A lone cysteine sits on a helix at this binding site, beside a run of strands bearing both greasy and charged side chains. The target is the NatK-like C-terminal domain of a sensor histidine kinase protein from Bacillota.

Target sequence: MLESTIKVDDELALKYLQDIMGKMEIIDVLSTSNMYLNYLIHSKVEKIKSLNIDLTCGFKNTLDFLNLFELTTILGNLIDNAIEAQKYVEKKRFIKLSTIKKADRVRLIIENSCNIEEIHMDNQKLITSKEDKENHGIGFNRVCEVVKEKNGIITRTVNHKIFTVEIVLPIES

Starting minibinder: MKEEELKSLVKEFLKERFGIDNFKVKYERKNGFGYLYAYIKDNETELIIPDSDDLDYDALKSLLEVLLPRRQ

Modelled complex:
């Protein structure tokens, strides 16, 4: 009474995988041991493809220590922001996602092309003045809240062409 | 953690990461977070640190070290 009792679930899972694989022709199929991570990335692929953005993923840590809410809040919102940043980028649009584990810490890195030449500076913080007006602060604030609860830190670094977000999270539980 | 202790730690981190020690760090505390801003040439860096009792000097130093270039 082992394999035959889950046959219906296997058929549904196979059909779901076939749909995903058909939509991921532009990028390599993401196949990590974390199915929520795979699904989350796949849910963004069609929009990324339609905007001619080169997506690169290097998950040396599959973020299994994050529950579904934490994973979706952190990575989902950061990817959405990275997509929004492309609207003033005319050529060579990219998003790069990577993770690395170092001892009992995980570093999550998202880099994306941007165009910040329209940022106005009169004693204001530079990094987010244009993005704050256009990106609904709600999404990034939610990322910050999750990072705070996990006692991590966030850095955001920008030059005129590349925006980088790095998150470092402890993984002791 | 005292603000001056935090600024000193962050200045050390920025010097090690960017190789520059001629910069200014602005610190703001709002909405349960500490925001530290550094402007270095054409780069602007924002460091966001939760205002949490569990994030003391040693914990923050350990997290920042993950962001440094590899040593040894």
């Amino acid at each position: 009474m082992l394999e035959s009792t889950i046959k219906v679930d296997d058929e549904l899972a196979l059909k779901y995988l076939q749909d995903i694989m058909g939509k991921m022709e532009i990028i390599d199929v993401l196949s990590t041991s974390n199915m929520y991570l795979n699904y989350l990335i796949h849910s963004k692929v069609e929009k990324i493809k339609s905007l001619n953005i080169d997506l690169t993923c290097g998950f040396k840590n599959t973020l299994d220590f994050l529950n579904l809410f934490e994973l979706t809040t952190i990575l989902g919102n950061l990817i959405d922001n990275a997509i929004e940043a492309q609207k003033y980028v005319e050529k060579k649009r990219f998003i790069k996602l990577s993770t690395i584990k170092k001892a009992d810490r995980v570093r999550l890195i998202i880099e994306n092309s941007c165009n910040i030449e329209e940022i106005h500076m009169d004693n204001q913080k530079l990094i987010t003045s244009k993005e704050d007006k256009e990106n609904h602060g709600i999404g990034f604030n939610r990322v910050c809240e999750v990072v705070k609860e996990k006692n991590g830190i966030i850095t955001r670094t920008v030059n005129h062409k590349i925006f980088t977000v790095e998150i470092v999270l402890p993984i002791e539980s | 953690m005292k603000e001056e202790e935090l600024k000193s730690l962050v200045k050390e981190f920025l010097k090690e990461r960017f190789g520059i020690d001629n910069f200014k760090v602005k610190y703001e505390r709002k909405n349960g977070f500490g925001y530290l801003y550094a402007y270095i040439k054409d780069n602007e860096t924002e460091l966001i640190i939760p205002d949490s009792d569990d994030l003391d000097y040693d914990a923050l130093k350990s997290l920042l070290e993950v962001l440094l270039p590899r040593r040894q």

Every structure and outcome here is computed, and none has been checked by experiment. Each variant swaps binder residues in the working design, the best one so far.

Problem. Leucine 60, in the binder's second helix, only grazes target Ile153. Make a call on leucine 60 to glycine: keep, cut or indifferent?

Solution. Cut; predicted binding worsens sharply, and no reliable pose emerges. Glycine probably destabilises the helix and leaves a hole in the binder's own packing.

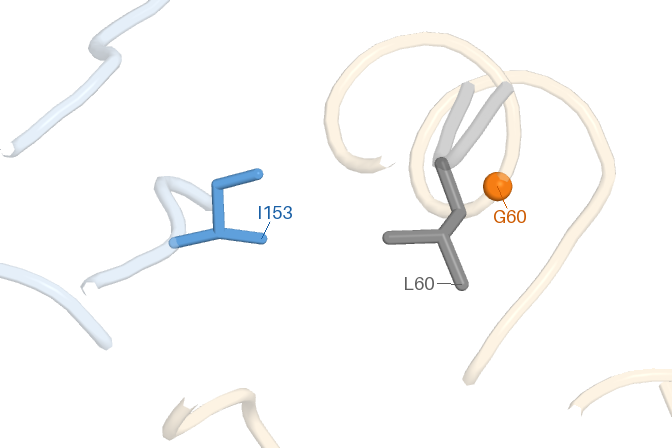
Leucine 60 to glycine near target Ile153, with the variant laid onto the earlier pose (old side chain gray, new orange, target residues blue). In every panel, a dashed line is a polar contact in that particular model; the discussion ignores those that don't recur across predictions.

Problem. Leucine 47, on the binder's third strand, rests against target Ile153 and Thr155. Is leucine 47 to isoleucine better, worse or a tie?

Solution. Better, by prediction, and it joins the working design. Ile47 keeps only the Thr155 contact, so the contacts do not explain the gain.

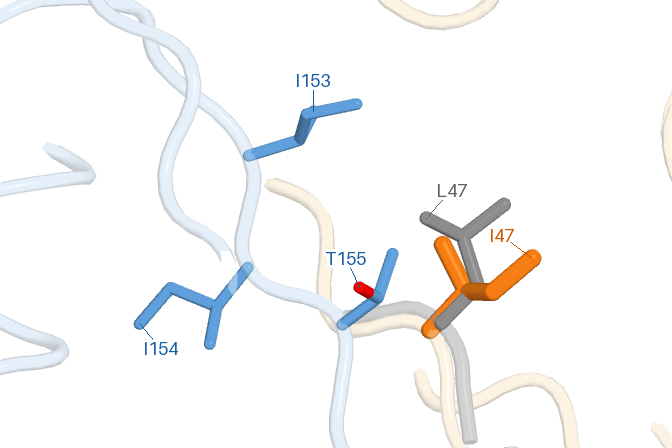
Leucine 47 to isoleucine, with target Ile153, Ile154 and Thr155.

Problem. Third-strand glutamate 46 lies against target Arg156, pairing backbones with it and forming a salt bridge. What's the verdict on glutamate 46 to tryptophan?

Solution. Strongly unfavourable, with much weaker predicted binding and no dependable pose. Tryptophan cannot supply the negative charge, and its bulk may obstruct the strand pairing.

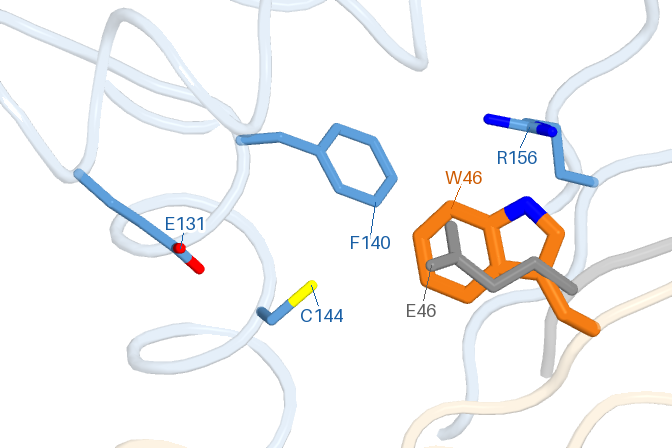
Glutamate 46 to tryptophan, with target Glu131, Phe140, Cys144 and Arg156.

Problem. Third-strand glutamate 44 pairs backbones with target Val158, while leucine 64, in the second helix, touches target Ile153. Would glutamate 44 to serine plus leucine 64 to alanine change binding?

Solution. Yes, it is predicted to be far weaker, and the pose becomes uncertain. Trimming the leucine may remove hydrophobic support, but we cannot apportion blame between the swaps.

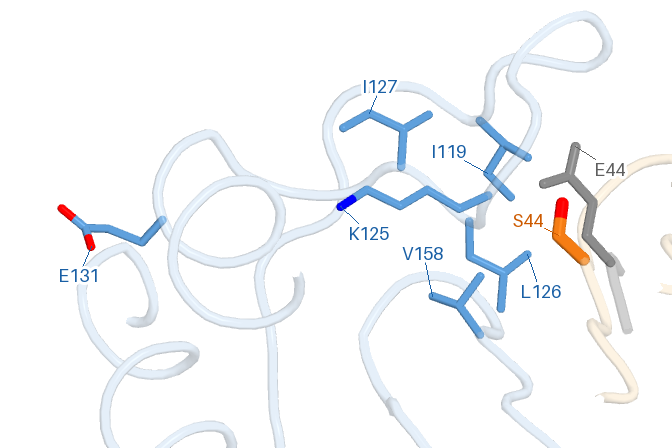
Glutamate 44 to serine, with target Leu126, Ile127 and Val158 among its neighbours.

Problem. Aspartate 42, in a binder loop, leans on target His160. Does aspartate 42 to glutamate leave binding better or worse?

Solution. Worse, in the model. Glu42 finds no steady partner and the pose shifts. Binder Tyr35 reaches target Cys144, among other new contacts, but binder Arg17 loses its salt bridge to target Glu166. Perhaps the loop needs the shorter side chain.

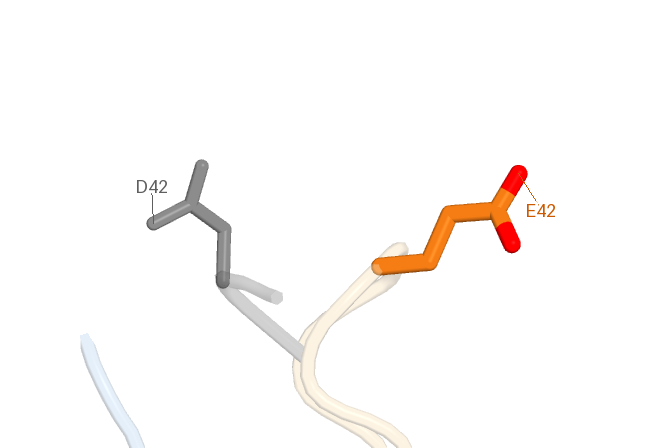
Aspartate 42 to glutamate, with the old binder laid onto the new pose and no target residue near enough to draw.

Problem. Lysine 26, on the first strand, makes no lasting target contact. Keep, cut or indifferent on lysine 26 to phenylalanine?

Solution. Cut; predicted binding falls steeply. Phe26 gains no partner, and binder Asp42 slips off target His160. These small changes do not account for so large a drop.

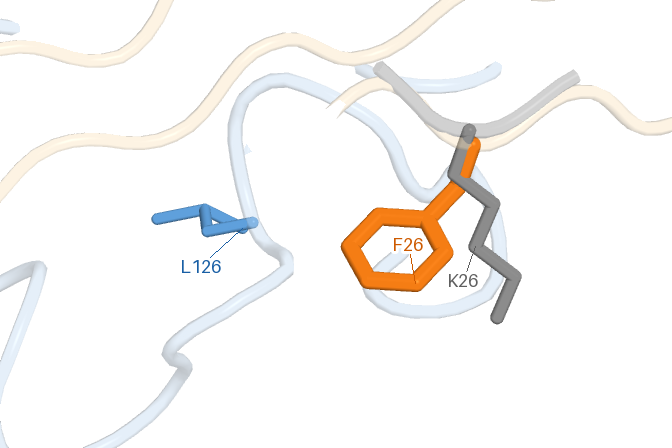
Lysine 26 to phenylalanine, with target Leu126.

Problem. Asparagine 43, at the start of the third strand, brushes target Val158 and Asn159. Tag asparagine 43 to isoleucine: better, worse or tie?

Solution. Better, as computed, so we carry it forward. Ile43 settles against Asn159, although contacts with target His160 and Lys148 lapse elsewhere. A branched side chain that favours strands plausibly steadies this end of the pairing.

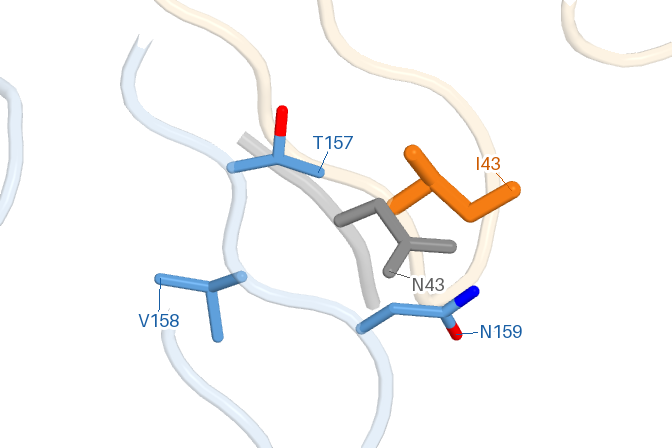
Asparagine 43 to isoleucine, with target Thr157, Val158 and Asn159.

Problem. Glutamate 46 now touches target Ile127 while holding target Arg156 by backbone and charge. What's the verdict on glutamate 46 to phenylalanine?

Solution. Unfavourable, with weaker predicted binding. Phe46 keeps the backbone bond and meets target Leu126, but the salt bridge goes. Both aromatics lose here, suggesting that the charge matters.

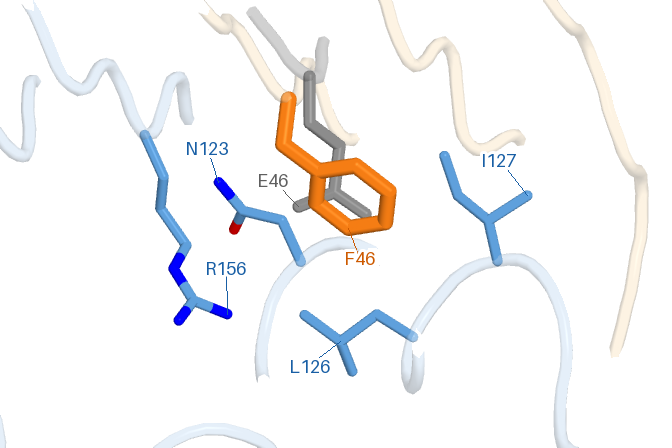
Glutamate 46 to phenylalanine, with target Asn123, Leu126, Ile127 and Arg156.

Problem. Glutamate 44 pairs backbones with target Val158, and proline 69, in the binder's tail, has no steady partner. Would glutamate 44 to arginine plus proline 69 to isoleucine make a difference?

Solution. Yes, predicted binding strengthens, and both swaps stay. Arg44 retains the pairing and lies against target Met121 and Leu126. Ile69 touches target Lys102, and its backbone hydrogen-bonds to target Arg107. Binder Tyr37 and Arg71 also reach target Lys125 and Ile100, respectively. The broader interface probably helps, though neither swap can claim the credit alone.

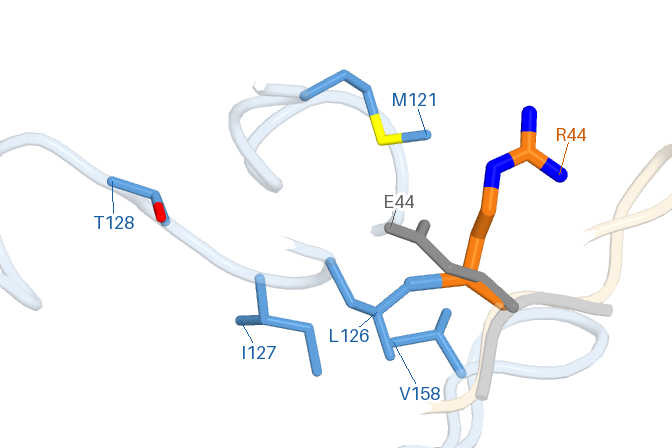
Glutamate 44 to arginine, with target Met121, Leu126 and Val158 among its neighbours.

Problem. Isoleucine 47 rests on target Thr155. Does the reversal, isoleucine 47 to leucine, leave binding better or worse?

Solution. Neither; predicted binding looks about equal, so isoleucine stays. Leu47 trades Thr155 for target Ile153, which binder Leu64 stops touching. Isoleucine's earlier advantage apparently depends on the surrounding design.

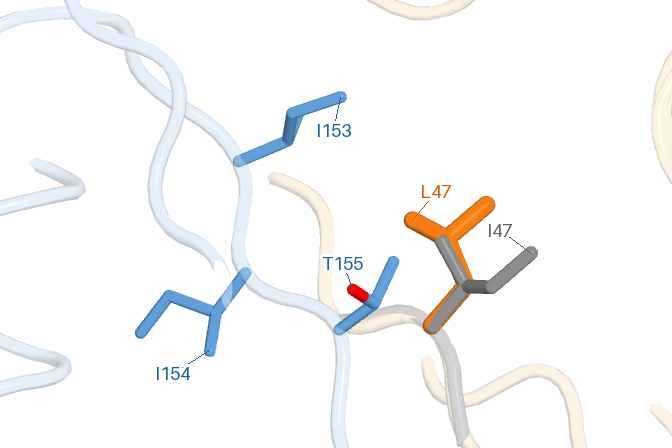
Isoleucine 47 to leucine, with target Ile153, Ile154 and Thr155.

Problem. Phenylalanine 18, in the first helix, covers target Thr157. Your call on phenylalanine 18 to glycine: keep, cut or indifferent?

Solution. Cut; modelled binding worsens. Gly18 offers no contact, and binder Thr45 loses its packing on Thr157 and its hydrogen bond to the backbone of target Arg156. The ring likely braces the neighbouring strand.

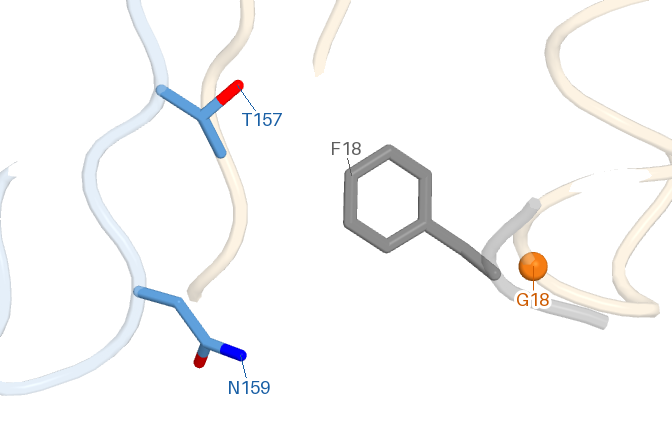
Phenylalanine 18 to glycine, with target Thr157 and Asn159.

Problem. First-strand glutamate 28 has no steady target contact, and aspartate 42 now just skims target Val158, Asn159 and His160. Tag glutamate 28 to phenylalanine plus aspartate 42 to glutamate: better, worse or tie?

Solution. Much worse, by prediction. Phe28 finds target Ile127, but Glu42 holds nothing and the pose moves, pulling binder Arg17 and Phe18 off their partners. Glu42 alone also shifts the pose, making it a suspect, though Phe28's share is unknown.

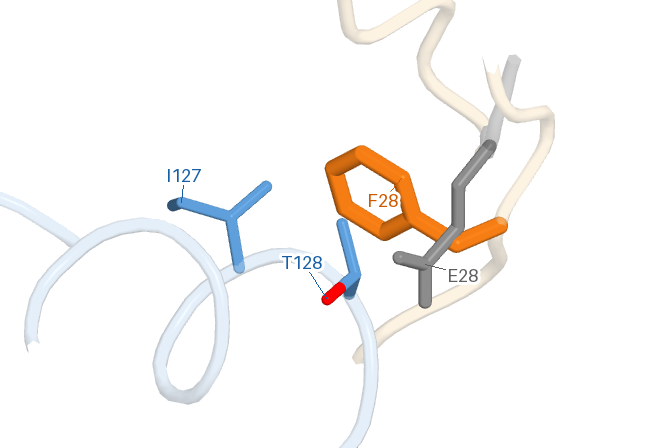
Glutamate 28 to phenylalanine near target Ile127 and Thr128, with the old binder laid onto the new pose.

Problem. First-helix arginine 17 forms a salt bridge with target Glu166, close to the like charge of target Arg107; isoleucine 47 touches target Thr155. What's the verdict on arginine 17 to alanine plus isoleucine 47 to tyrosine?

Solution. Unfavourable, with weaker computed binding. Tyr47 still meets Thr155, but Ala17 touches nothing and binder Phe18 leaves target Thr157. The missing salt bridge is a plausible cause, although neither swap is tested alone.

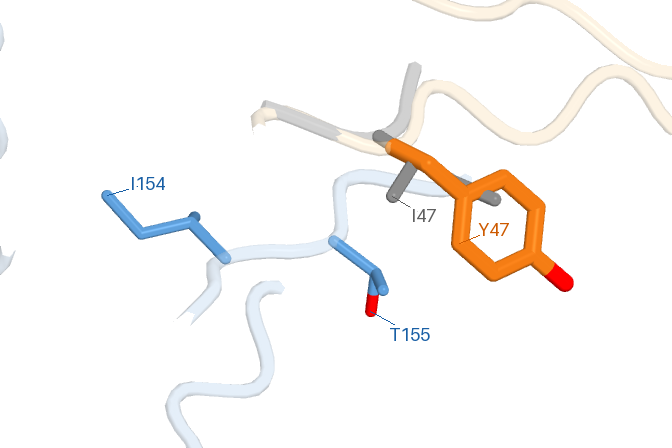
Isoleucine 47 to tyrosine, with target Ile154 and Thr155.

Problem. Third-strand threonine 45 nestles against target Thr157, hydrogen-bonding to it and to the backbone of target Arg156. Would threonine 45 to asparagine alter binding?

Solution. No, the prediction is essentially unchanged, and threonine stays. Asn45 keeps only the hydrogen bond to Thr157, while binder Ser52 and Leu55 pick up target Asn151, possibly compensating.

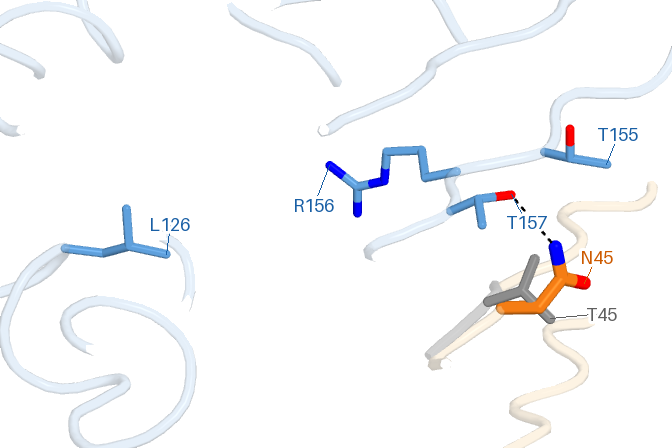
Threonine 45 to asparagine, with target Leu126, Thr155, Arg156 and Thr157.

Problem. Isoleucine 47 still sits on target Thr155. Does isoleucine 47 to phenylalanine leave binding better or worse?

Solution. Neither; modelled binding is about level, so we retain isoleucine. Phe47 keeps Thr155. Binder Ile48 gains target Cys144, while binder Phe18 loses target Thr157. This position seems to accept several hydrophobic shapes.

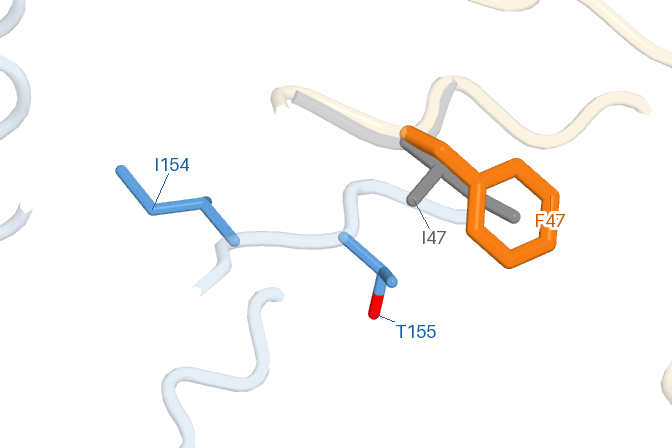
Isoleucine 47 to phenylalanine, with target Ile154 and Thr155.

The best design overall carries asparagine 43 to isoleucine, glutamate 44 to arginine, leucine 47 to isoleucine and proline 69 to isoleucine. Its interface is confidently modelled, and its predicted binding is far better than the starting design's.

Final sequence: MKEEELKSLVKEFLKERFGIDNFKVKYERKNGFGYLYAYIKDIRTEIIIPDSDDLDYDALKSLLEVLLIRRQ

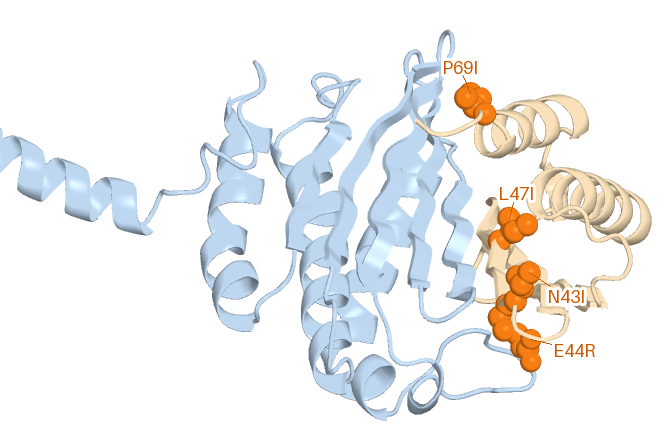
The whole final complex, with the target pale blue, the binder pale orange and side chains that differ from the start as orange spheres.

So what does this target want? The predictions favour a binder strand whose positions 44, 46 and 48 pair backbones with target Val158, Arg156 and Ile154. Along it, they favour isoleucine at 43, a small polar residue at 45, glutamate at 46 facing Arg156, and a hydrophobic residue at 47. Arginine at 44 and isoleucine at 69 are favoured as a pair.

Around that strand, the best model places binder Phe18 on target Thr157, binder Arg17 against target Glu166 and binder Phe33 over target Cys144. Hydrophobic binder residues 63, 64, 66 and 67 cover the patch around target Ile153 and Val168.

The predictions argue against glycine at binder positions 18 or 60, aromatics at 46, phenylalanine at 26, glutamate at 42, and shrinking 44 and 64 together, even though some of these residues scarcely touch the target.